The target is the cell division protein ZapA from Oceanospirillaceae: MSQDARTVTVKLLDKEYTISCPDGAEAELLASADYLDAKMREIKTSGKIVGLERIAVMAALNMSHELIRSREQSRSSVEMQLRRLGHKIDQSLERMEQPDTPPENLS

The starting antibody Fv, numbered sequentially along each chain, is: VH: QVQLQQSGAELVRPGTSVKMSCKAAGYTFTDSDIGWIKQRPGHGLEWIGDINPADGITNYNEKFKVKATLTADTSSVTAYMQLSSLTSEDSAIYYCTRNHMEALLYWGQGTLVTVSA VL: DIVMTQSPSSLAMSVGQKVTLSCKSSQSLLDSSGTNLGLAWYQQKPGQSPKMLVYFTSRRHSGVPDRFIGSGSGTDFTLTISSVQAEDLADYFCQQTLSSPLTFGAGTKLELK

The predicted pose of the binder on its target:
């Protein structure tokens, strides 16, 4: 086990995920997960989309749209935070593998 | 552990400039914006601006856009703020912060700037 | 600029009492999608720098005791300390995180009787 590998547990729509995070990034990753969870809850309460995976995909698309618009408007602080959120989400999803993919170990 | 260590107190004269530092430790410096906050007794807390160390992009409160210049040096893991054309209104404690999504998760210990004749 | 108004400006409490601090914004802090994440709370003890207590309106920062409870939505927000302890003597600041420039309330000073 690497000394640089730490884990945090995040909640997305009340489902827990244990993911690795870099040293010193725990608070940032927890805050990013809280942000994503809030966006997913808004989509869930709209009643238009059912299922955790569909809600997560829609949340990601909405955040991607905000990132693209932010770049065009030069709101650098907001844009950079959304890029960092996207990066950390990509790292986390690579470790979990989507439920609809072939089985593998979660790490 | 995450730490932001700021440079020591400054006693300076009106009309001059001062440059203070904020050295980061315990995390990947380029992963978070560094923010800067002014605190004066009776005037509360004011956000000056922030800088992304990864690309040097800054975001300023318009009130401070001429007064403050934010930079970062990834090789020394240090963010800097320069205040120009100092007046007595610039006498304050200045904090650096490690930001995430505009939340100021960690704060340095502060740098006292005293502007006097 | 979004103006943040805190009340009361100060108060004195005994250990064990429940405290509720008010923070009101001049504009709604809901983002364009209706999400209520735009408020943070900081604690500043005498002689120290501020510390994060609560971000995204109600999420406690790591290591913050359960007695600190952030709530509210839109323009009206509260920080509740369910049972005040001696170490809670401090100034408390709210901050809106929705839009530039980021702005703070003037603070509430909590004193012990």
């Amino acid at each position: 086990m690497s000394q640089d590998a730490r884990t945090v547990t995040v909640k997305l729509l009340d489902k827990e995920y244990t993911i690795s995070c870099p040293d010193g990034a725990e608070a940032e990753l927890l805050a990013s997960a809280d942000y994503l969870d809030a966006k997913m809850r808004e989509i869930k309460t709209s009643g238009k989309i059912v299922g955790l995976e569909r809600i997560a995909v829609m949340a990601a698309l909405n955040m991607s749209h905000e990132l693209i618009r932010s770049r065009e408007q030069s709101r650098s602080s907001v844009e950079m935070q959304l890029r960092r959120l996207g990066h950390k989400i990509d790292q986390s999803l690579e470790r979990m593998e989507q439920p609809d993919t072939p089985p593998e170990n979660l790490s | 552990q995450v730490q932001l260590q700021q440079s020591g107190a400054e006693l300076v004269r009106p009309g001059t400039s001062v440059k203070m530092s904020c050295k980061a430790a315990g995390y990947t410096f380029t992963d978070s914006d560094i923010g800067w906050i002014k605190q004066r007794p009776g005037h509360g807390l004011e956000w000056i601006g922030d800088i992304n160390p990864a690309d040097g992009i800054t975001n300023y409160n318009e009130k401070f856009k001429v007064k403050a210049t934010l930079t970062a040096d990834t090789s020394s893991v240090t963010a800097y703020m320069q205040l120009s054309s100092l007046t007595s209104e610039d006498s304050a404690i200045y904090y650096c912060t490690r930001n995430h999504m505009e939340a100021l998760l960690y704060w340095g210990q502060g740098t006292l700037v005293t502007v006097s004749a | 600029d979004i103006v943040m108004t805190q009340s009361p400006s100060s108060l004195a409490m005994s250990v064990g009492q429940k405290v509720t601090l008010s923070c009101k914004s001049s504009q709604s802090l809901l983002d364009s999608s209706g999400t209520n994440l735009g408020l943070a709370w900081y604690q500043q003890k005498p002689g120290q720098s501020p510390k994060m207590l609560v971000y995204f309106t109600s999420r406690r920062h790591s290591g913050v005791p359960d007695r600190f409870i952030g709530s509210g939505s839109g323009t009206d927000f509260t920080l509740t300390i369910s049972s005040v302890q001696a170490e809670d003597l401090a100034d408390y600041f709210c901050q809106q995180t929705l839009s530039s420039p980021l702005t703070f309330g003037a603070g509430t000073k909590l004193e012990l009787k």

All structures and effects described here are computed predictions that no experiment has verified.

The first variant pairs H:Y106->F, in the heavy chain's CDR-H3, with L:T35->S, in the light chain's CDR-L1, and ranks better than the starting design. Target residues carry no prefix, and here the relevant ones are A27, K39 and E42. H:F106 rests on A27 as the tyrosine did, a contact that needs no hydroxyl. The threonine lay against K39 and E42 and hydrogen-bonded to K39; the smaller serine gives up the packing but adds a hydrogen bond to E42. The pose also shifts, and neither mutation can be credited alone. This variant becomes the incumbent, the best design so far.

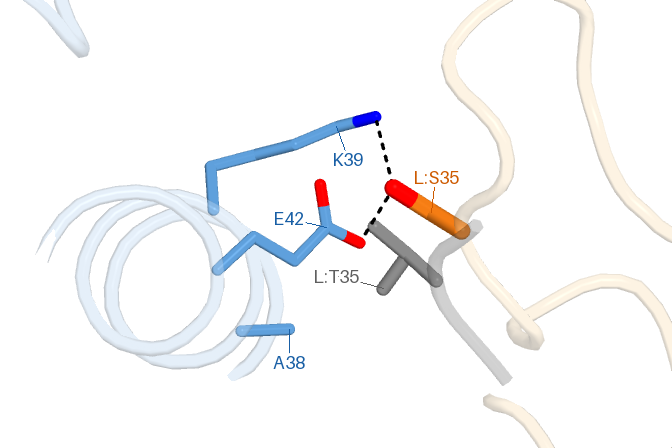
L:T35->S is shown near A38, K39 and E42, with the old side chain gray, the new one orange and target residues blue. In every panel, a dashed line is a polar contact in that particular model; the description keeps to bonds found in a majority of the models.

Combining L:G34->N in CDR-L1 with L:F56->L and L:R59->E in CDR-L2 is predicted to impair binding severely. In the incumbent, L:G34 only grazes E42, L:F56 covers A31, D34 and Y35, and L:R59 forms salt bridges with D34 and D37. The variant cannot be placed reliably, so its contacts are unknown. A glutamate facing the aspartates is a plausible cause, though the other changes may contribute.

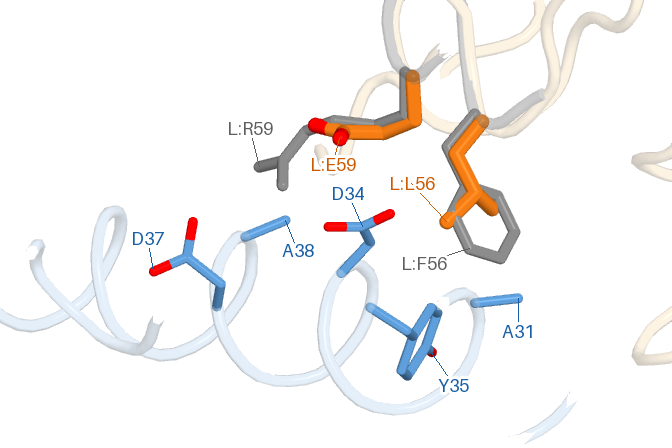
L:R59->E and L:F56->L are shown near A31, D34, Y35, D37 and A38, with the variant laid onto the earlier design's pose.

L:S35->D, on its own, underperforms in silico. The aspartate gains a salt bridge with K39 but brings its negative charge close to E42. The pose shifts, and L:S33 loses its hydrogen bond to K39. A neutral hydroxyl, which can both donate and accept hydrogen bonds, seems better suited to a position between opposite charges.

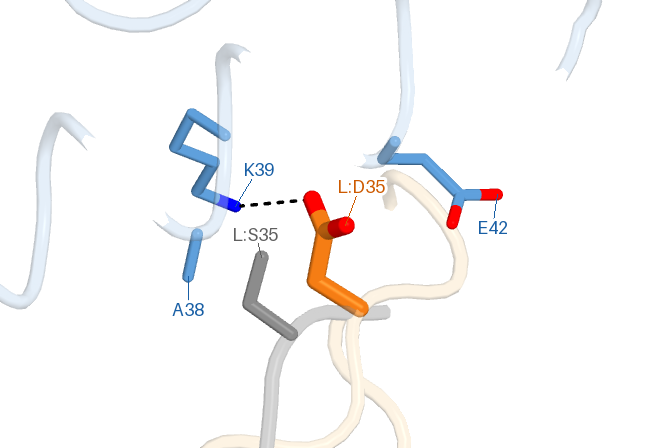
L:S35->D is shown with A38, K39 and E42.

With the single mutation L:R59->L, the design ranks far worse. Leucine cannot replace the arginine's salt bridges to D34 and D37, and no dependable pose emerges. Pairing with these aspartates evidently matters more than any repulsion the arginine meets from nearby R41.

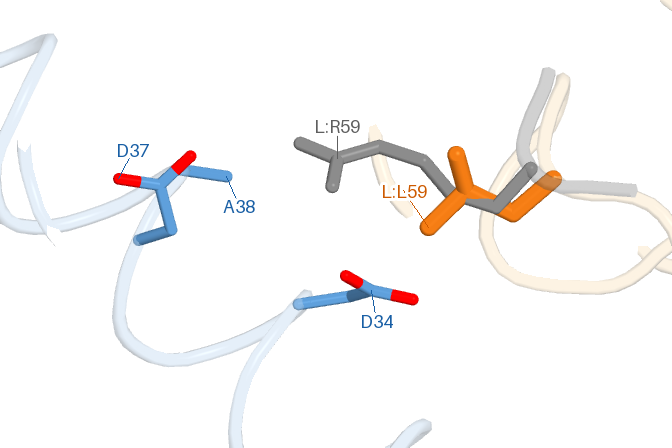
L:R59->L is shown with D34, D37 and A38.

H:E102->K, in CDR-H3, is predicted to boost binding. Neither side chain makes a persistent contact with the target, so contacts do not explain the gain. One possibility is a longer-range electrostatic benefit near a surface bearing E28, D34 and D37. The lysine is carried forward in the new incumbent.

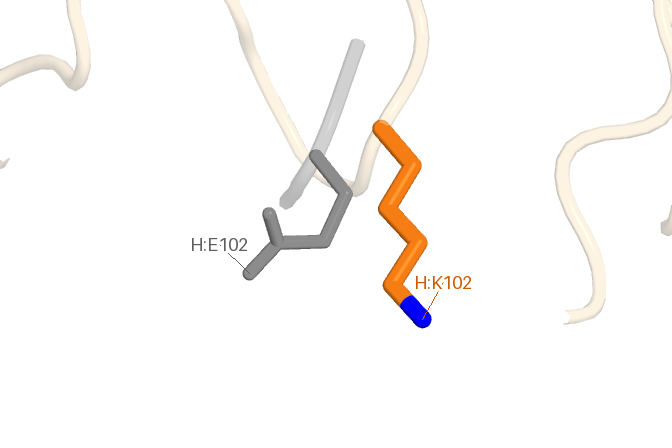
H:E102->K is shown, with no target residue close enough to be drawn.

A variant carrying H:M101->W and H:L105->K in CDR-H3, along with L:R59->K, ranks worse. The tryptophan keeps the methionine's contact with Y35 and also reaches A31, hydrogen-bonding to its backbone. However, H:K105 abandons the leucine's packing on A27 and E28, and L:K59 pairs with D34 but not D37. As the pose shifts, H:D31 meets A27 and H:H100 meets D34, while H:V2, H:Y27 and H:R98 let go of G24. The losses appear to outweigh the gains, and lysine's positive charge does not reproduce the reach of arginine's broad guanidinium group here.

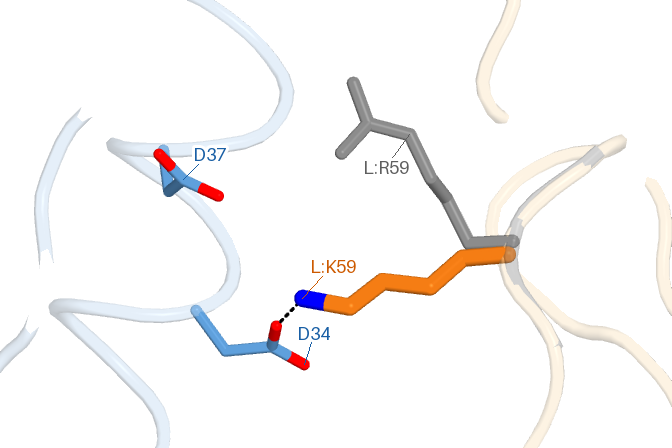
L:R59->K is shown with D34 and D37, the old binder laid onto the new pose.

Together, H:S32->H in CDR-H1, H:M101->T and L:F56->L are predicted to diminish binding sharply. The histidine presses against E28, which the serine hardly reached. The short threonine loses Y35, and L:L56 retains D34 and Y35 but misses A31. Thinner nonpolar coverage of this stretch of helix may be responsible, although the mutations cannot be separated.

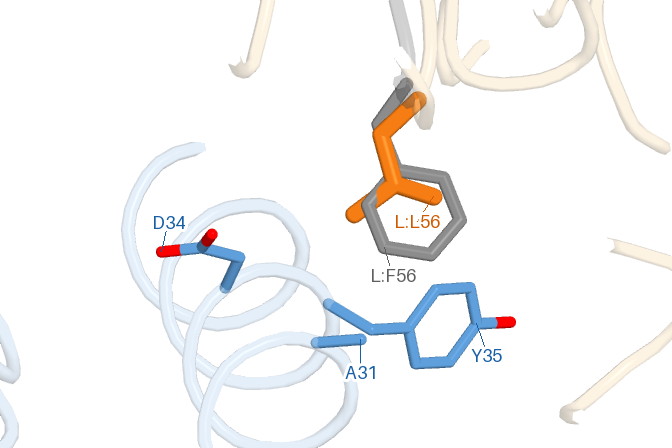
L:F56->L is shown with A31, D34 and Y35.

The CDR-H1 mutations H:Y27->K and H:D31->K leave the ranking essentially unchanged. The tyrosine had rested on G24 and the aspartate had brushed E28; neither lysine holds a contact. H:V2 also leaves G24, while L:S35 settles against K39. These peripheral contacts look dispensable, and added positive charge is not automatically rewarded. The incumbent stays.

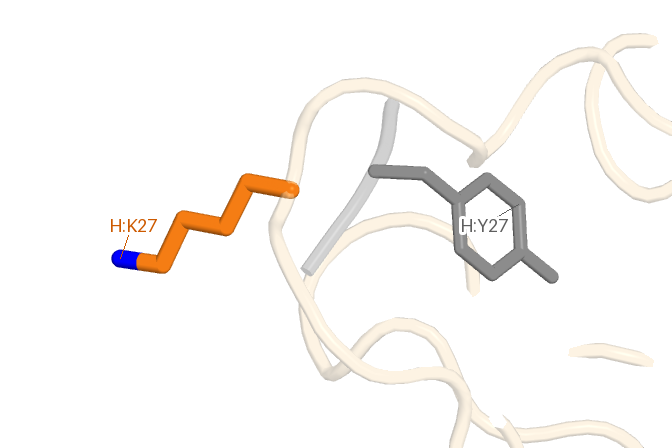
H:Y27->K is shown with the old binder laid onto the new pose and no target residue close enough to be drawn.

Introducing H:L105->F with L:L37->M, in CDR-L1, makes the design underperform in silico by a wide margin. The phenylalanine sits on A31 instead of A27 and E28, while the methionine preserves the leucine's contacts with Y35 and A38. Elsewhere, the framework residue L:Y55 stops packing on D34 and L:R59 loses its salt bridge to D37. Both replacements remain hydrophobic, which suggests that shape matters too, and that a poor fit can unsettle neighboring interactions.

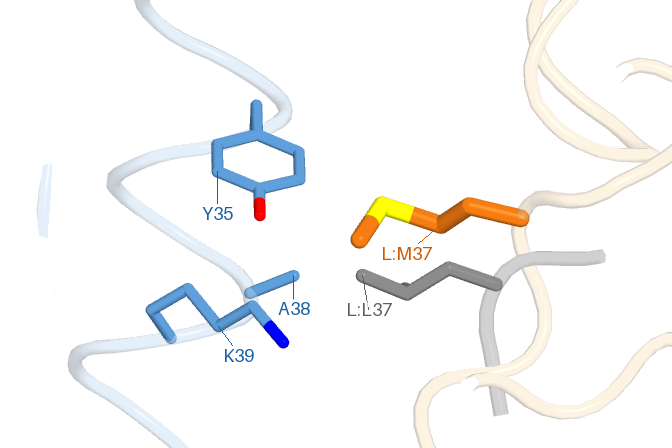
L:L37->M is shown with Y35, A38 and K39.

The combination of H:Y27->V, H:R98->Q in CDR-H3 and L:L37->I ranks far worse. The valine touches D23 in place of G24. The glutamine reduces the arginine's salt bridge with E28 to a hydrogen bond and loses the bond to the G24 backbone, while the isoleucine keeps Y35 but not A38. H:F29 gains contacts with A25 and E28, but packing is lost between H:V2 and G24, H:H100 and E28, and H:L105 and A27. Since H:Y27 has already proved replaceable, the other two mutations are the likelier causes.

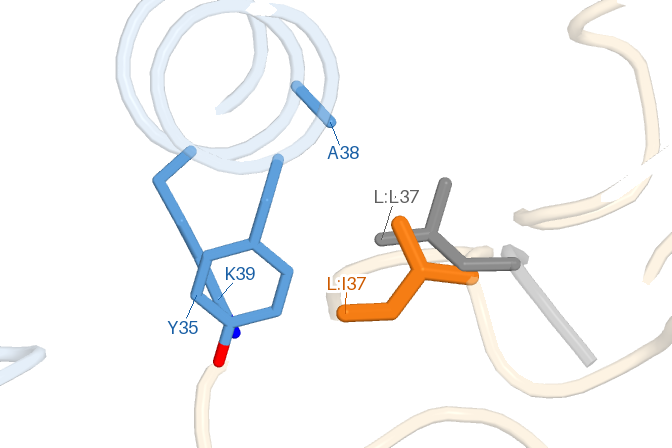
L:L37->I is shown with Y35, A38 and K39.

A variant with H:Y27->K, H:D55->E in CDR-H2 and H:A103->L in CDR-H3 outperforms the incumbent in silico. The contacts offer little explanation. H:K27 and H:V2 again leave G24, H:E55 is as detached as the aspartate was, and H:L103 only skims A31, which the alanine did not steadily contact and L:F56 now releases. No single mutation can be credited, and all three pass into the new incumbent.

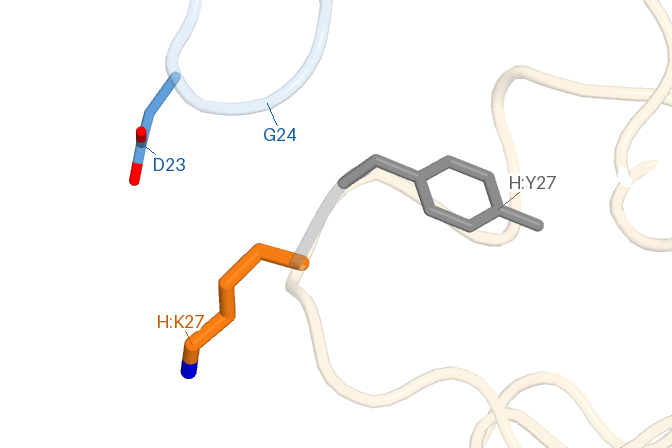
H:Y27->K is shown with D23 and G24.

H:H100->F and H:L105->F in CDR-H3, accompanied by L:P101->T in CDR-L3, are predicted to impair binding. The histidine hydrogen-bonded to S32 and the E28 backbone; phenylalanine lies against E28 and A31 but can form neither bond. H:F105 exchanges E28 for A31 while keeping A27, and H:F106 loses A27. The light-chain position has no lasting contact in either form. Extra aromatic bulk seems a poor trade for the histidine's polar interactions.

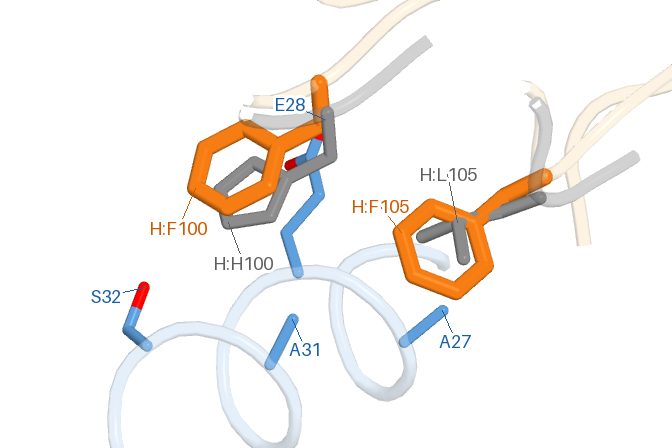
H:H100->F and H:L105->F are shown with A27, E28, A31 and S32.

Pairing H:R98->N with L:N36->L, in CDR-L1, yields a design that ranks worse. Like glutamine before it, asparagine hydrogen-bonds to E28 but supplies neither the salt bridge nor the bond to the G24 backbone. L:L36 gives up only a glancing contact with E42. H:M101 gains S32, while H:L105 slips off A27. The recurring pattern points to the arginine's length and charge, though neither variant isolates it.

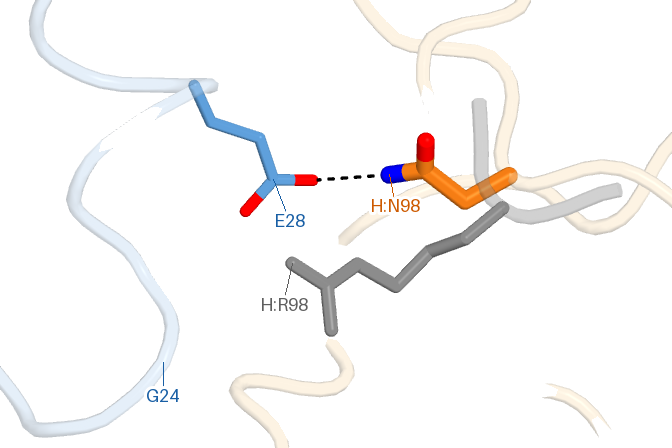
H:R98->N is shown with G24 and E28.

When H:T28->N in CDR-H1 joins the reversion L:S35->T and L:R59->T, the variant is predicted to diminish binding. The asparagine turns a faint contact with D23 and G24 into a hydrogen bond to the D23 backbone. L:T35 keeps the serine's hydrogen bonds to K39 and E42, and adds packing and a bond from its own backbone to E42. L:T59, however, merely rests on D34. The added contacts apparently cannot compensate for the missing salt bridges to D34 and D37.

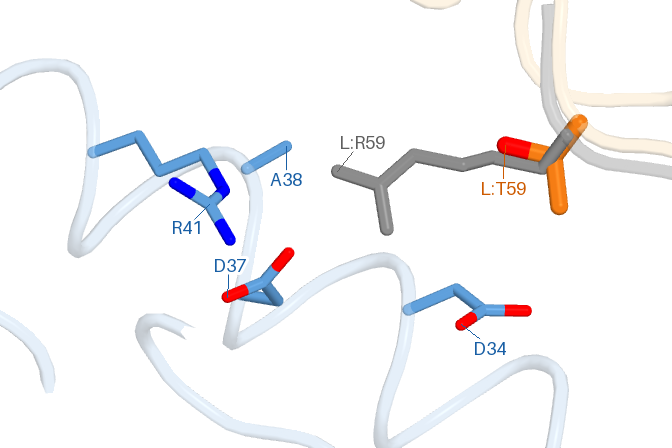
L:R59->T is shown with D34, D37, A38 and R41.

The set L:S35->G, L:F56->A and L:H61->Q, the latter two in CDR-L2, ranks far below the incumbent. Glycine forfeits the hydrogen bonds to K39 and E42, and alanine is too short to reach D34 and Y35. The glutamine grazes A27 just as the histidine did, so the two truncations probably account for the decline.

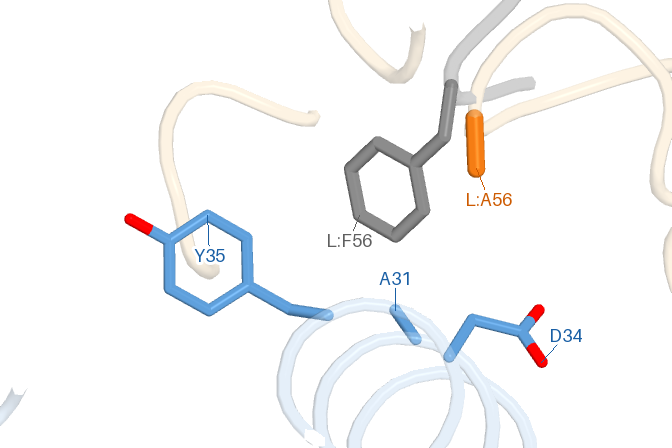
L:F56->A is shown with A31, D34 and Y35.

The best design overall carries H:Y27->K, H:D55->E, H:E102->K, H:A103->L, H:Y106->F and L:T35->S. It ranks far better than the starting design, and its predicted interface is of moderate confidence. Its sequence is: VH: QVQLQQSGAELVRPGTSVKMSCKAAGKTFTDSDIGWIKQRPGHGLEWIGDINPAEGITNYNEKFKVKATLTADTSSVTAYMQLSSLTSEDSAIYYCTRNHMKLLLFWGQGTLVTVSA VL: DIVMTQSPSSLAMSVGQKVTLSCKSSQSLLDSSGSNLGLAWYQQKPGQSPKMLVYFTSRRHSGVPDRFIGSGSGTDFTLTISSVQAEDLADYFCQQTLSSPLTFGAGTKLELK

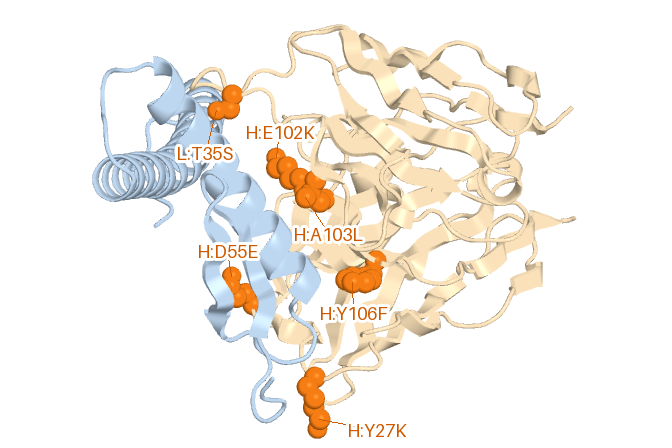
The whole final complex is shown with the target pale blue, the binder pale orange and side chains that differ from the start as orange spheres.

On this target, the predictions favor a binder that follows the helical face from A27 to E42 and meets its acidic residues with arginines. The clearest case is L:R59, which spans D34 and D37; every variant replacing it fares worse, including one that changes nothing else. H:R98 appears to play a similar part at E28 while also reaching the backbone of G24 in the adjoining loop. Beside it, H:H100 supplies a polar ring for S32 and the E28 backbone.

Around these polar contacts, the favored side chains are hydrophobic and closely fitted: H:L105 and H:F106 at A27, L:Y55 at A31 and D34, and H:M101, L:L37 and L:F56 around Y35. At K39 and E42, the predictions favor a small neutral hydroxyl such as that of L:S35, with L:D31 and L:S33 also engaging the lysine. CDR-H1 tolerates some change, and lysine is preferred to glutamate at H:102 despite making no steady contact.

They disfavor losing either arginine and placing an aspartate at L:35, close to E42. More tentatively, because these changes appear only in combinations, they also disfavor shrinking L:F56, replacing the leucines at H:105 and L:37, and exchanging the hydrogen bonds of H:H100 for nonpolar bulk.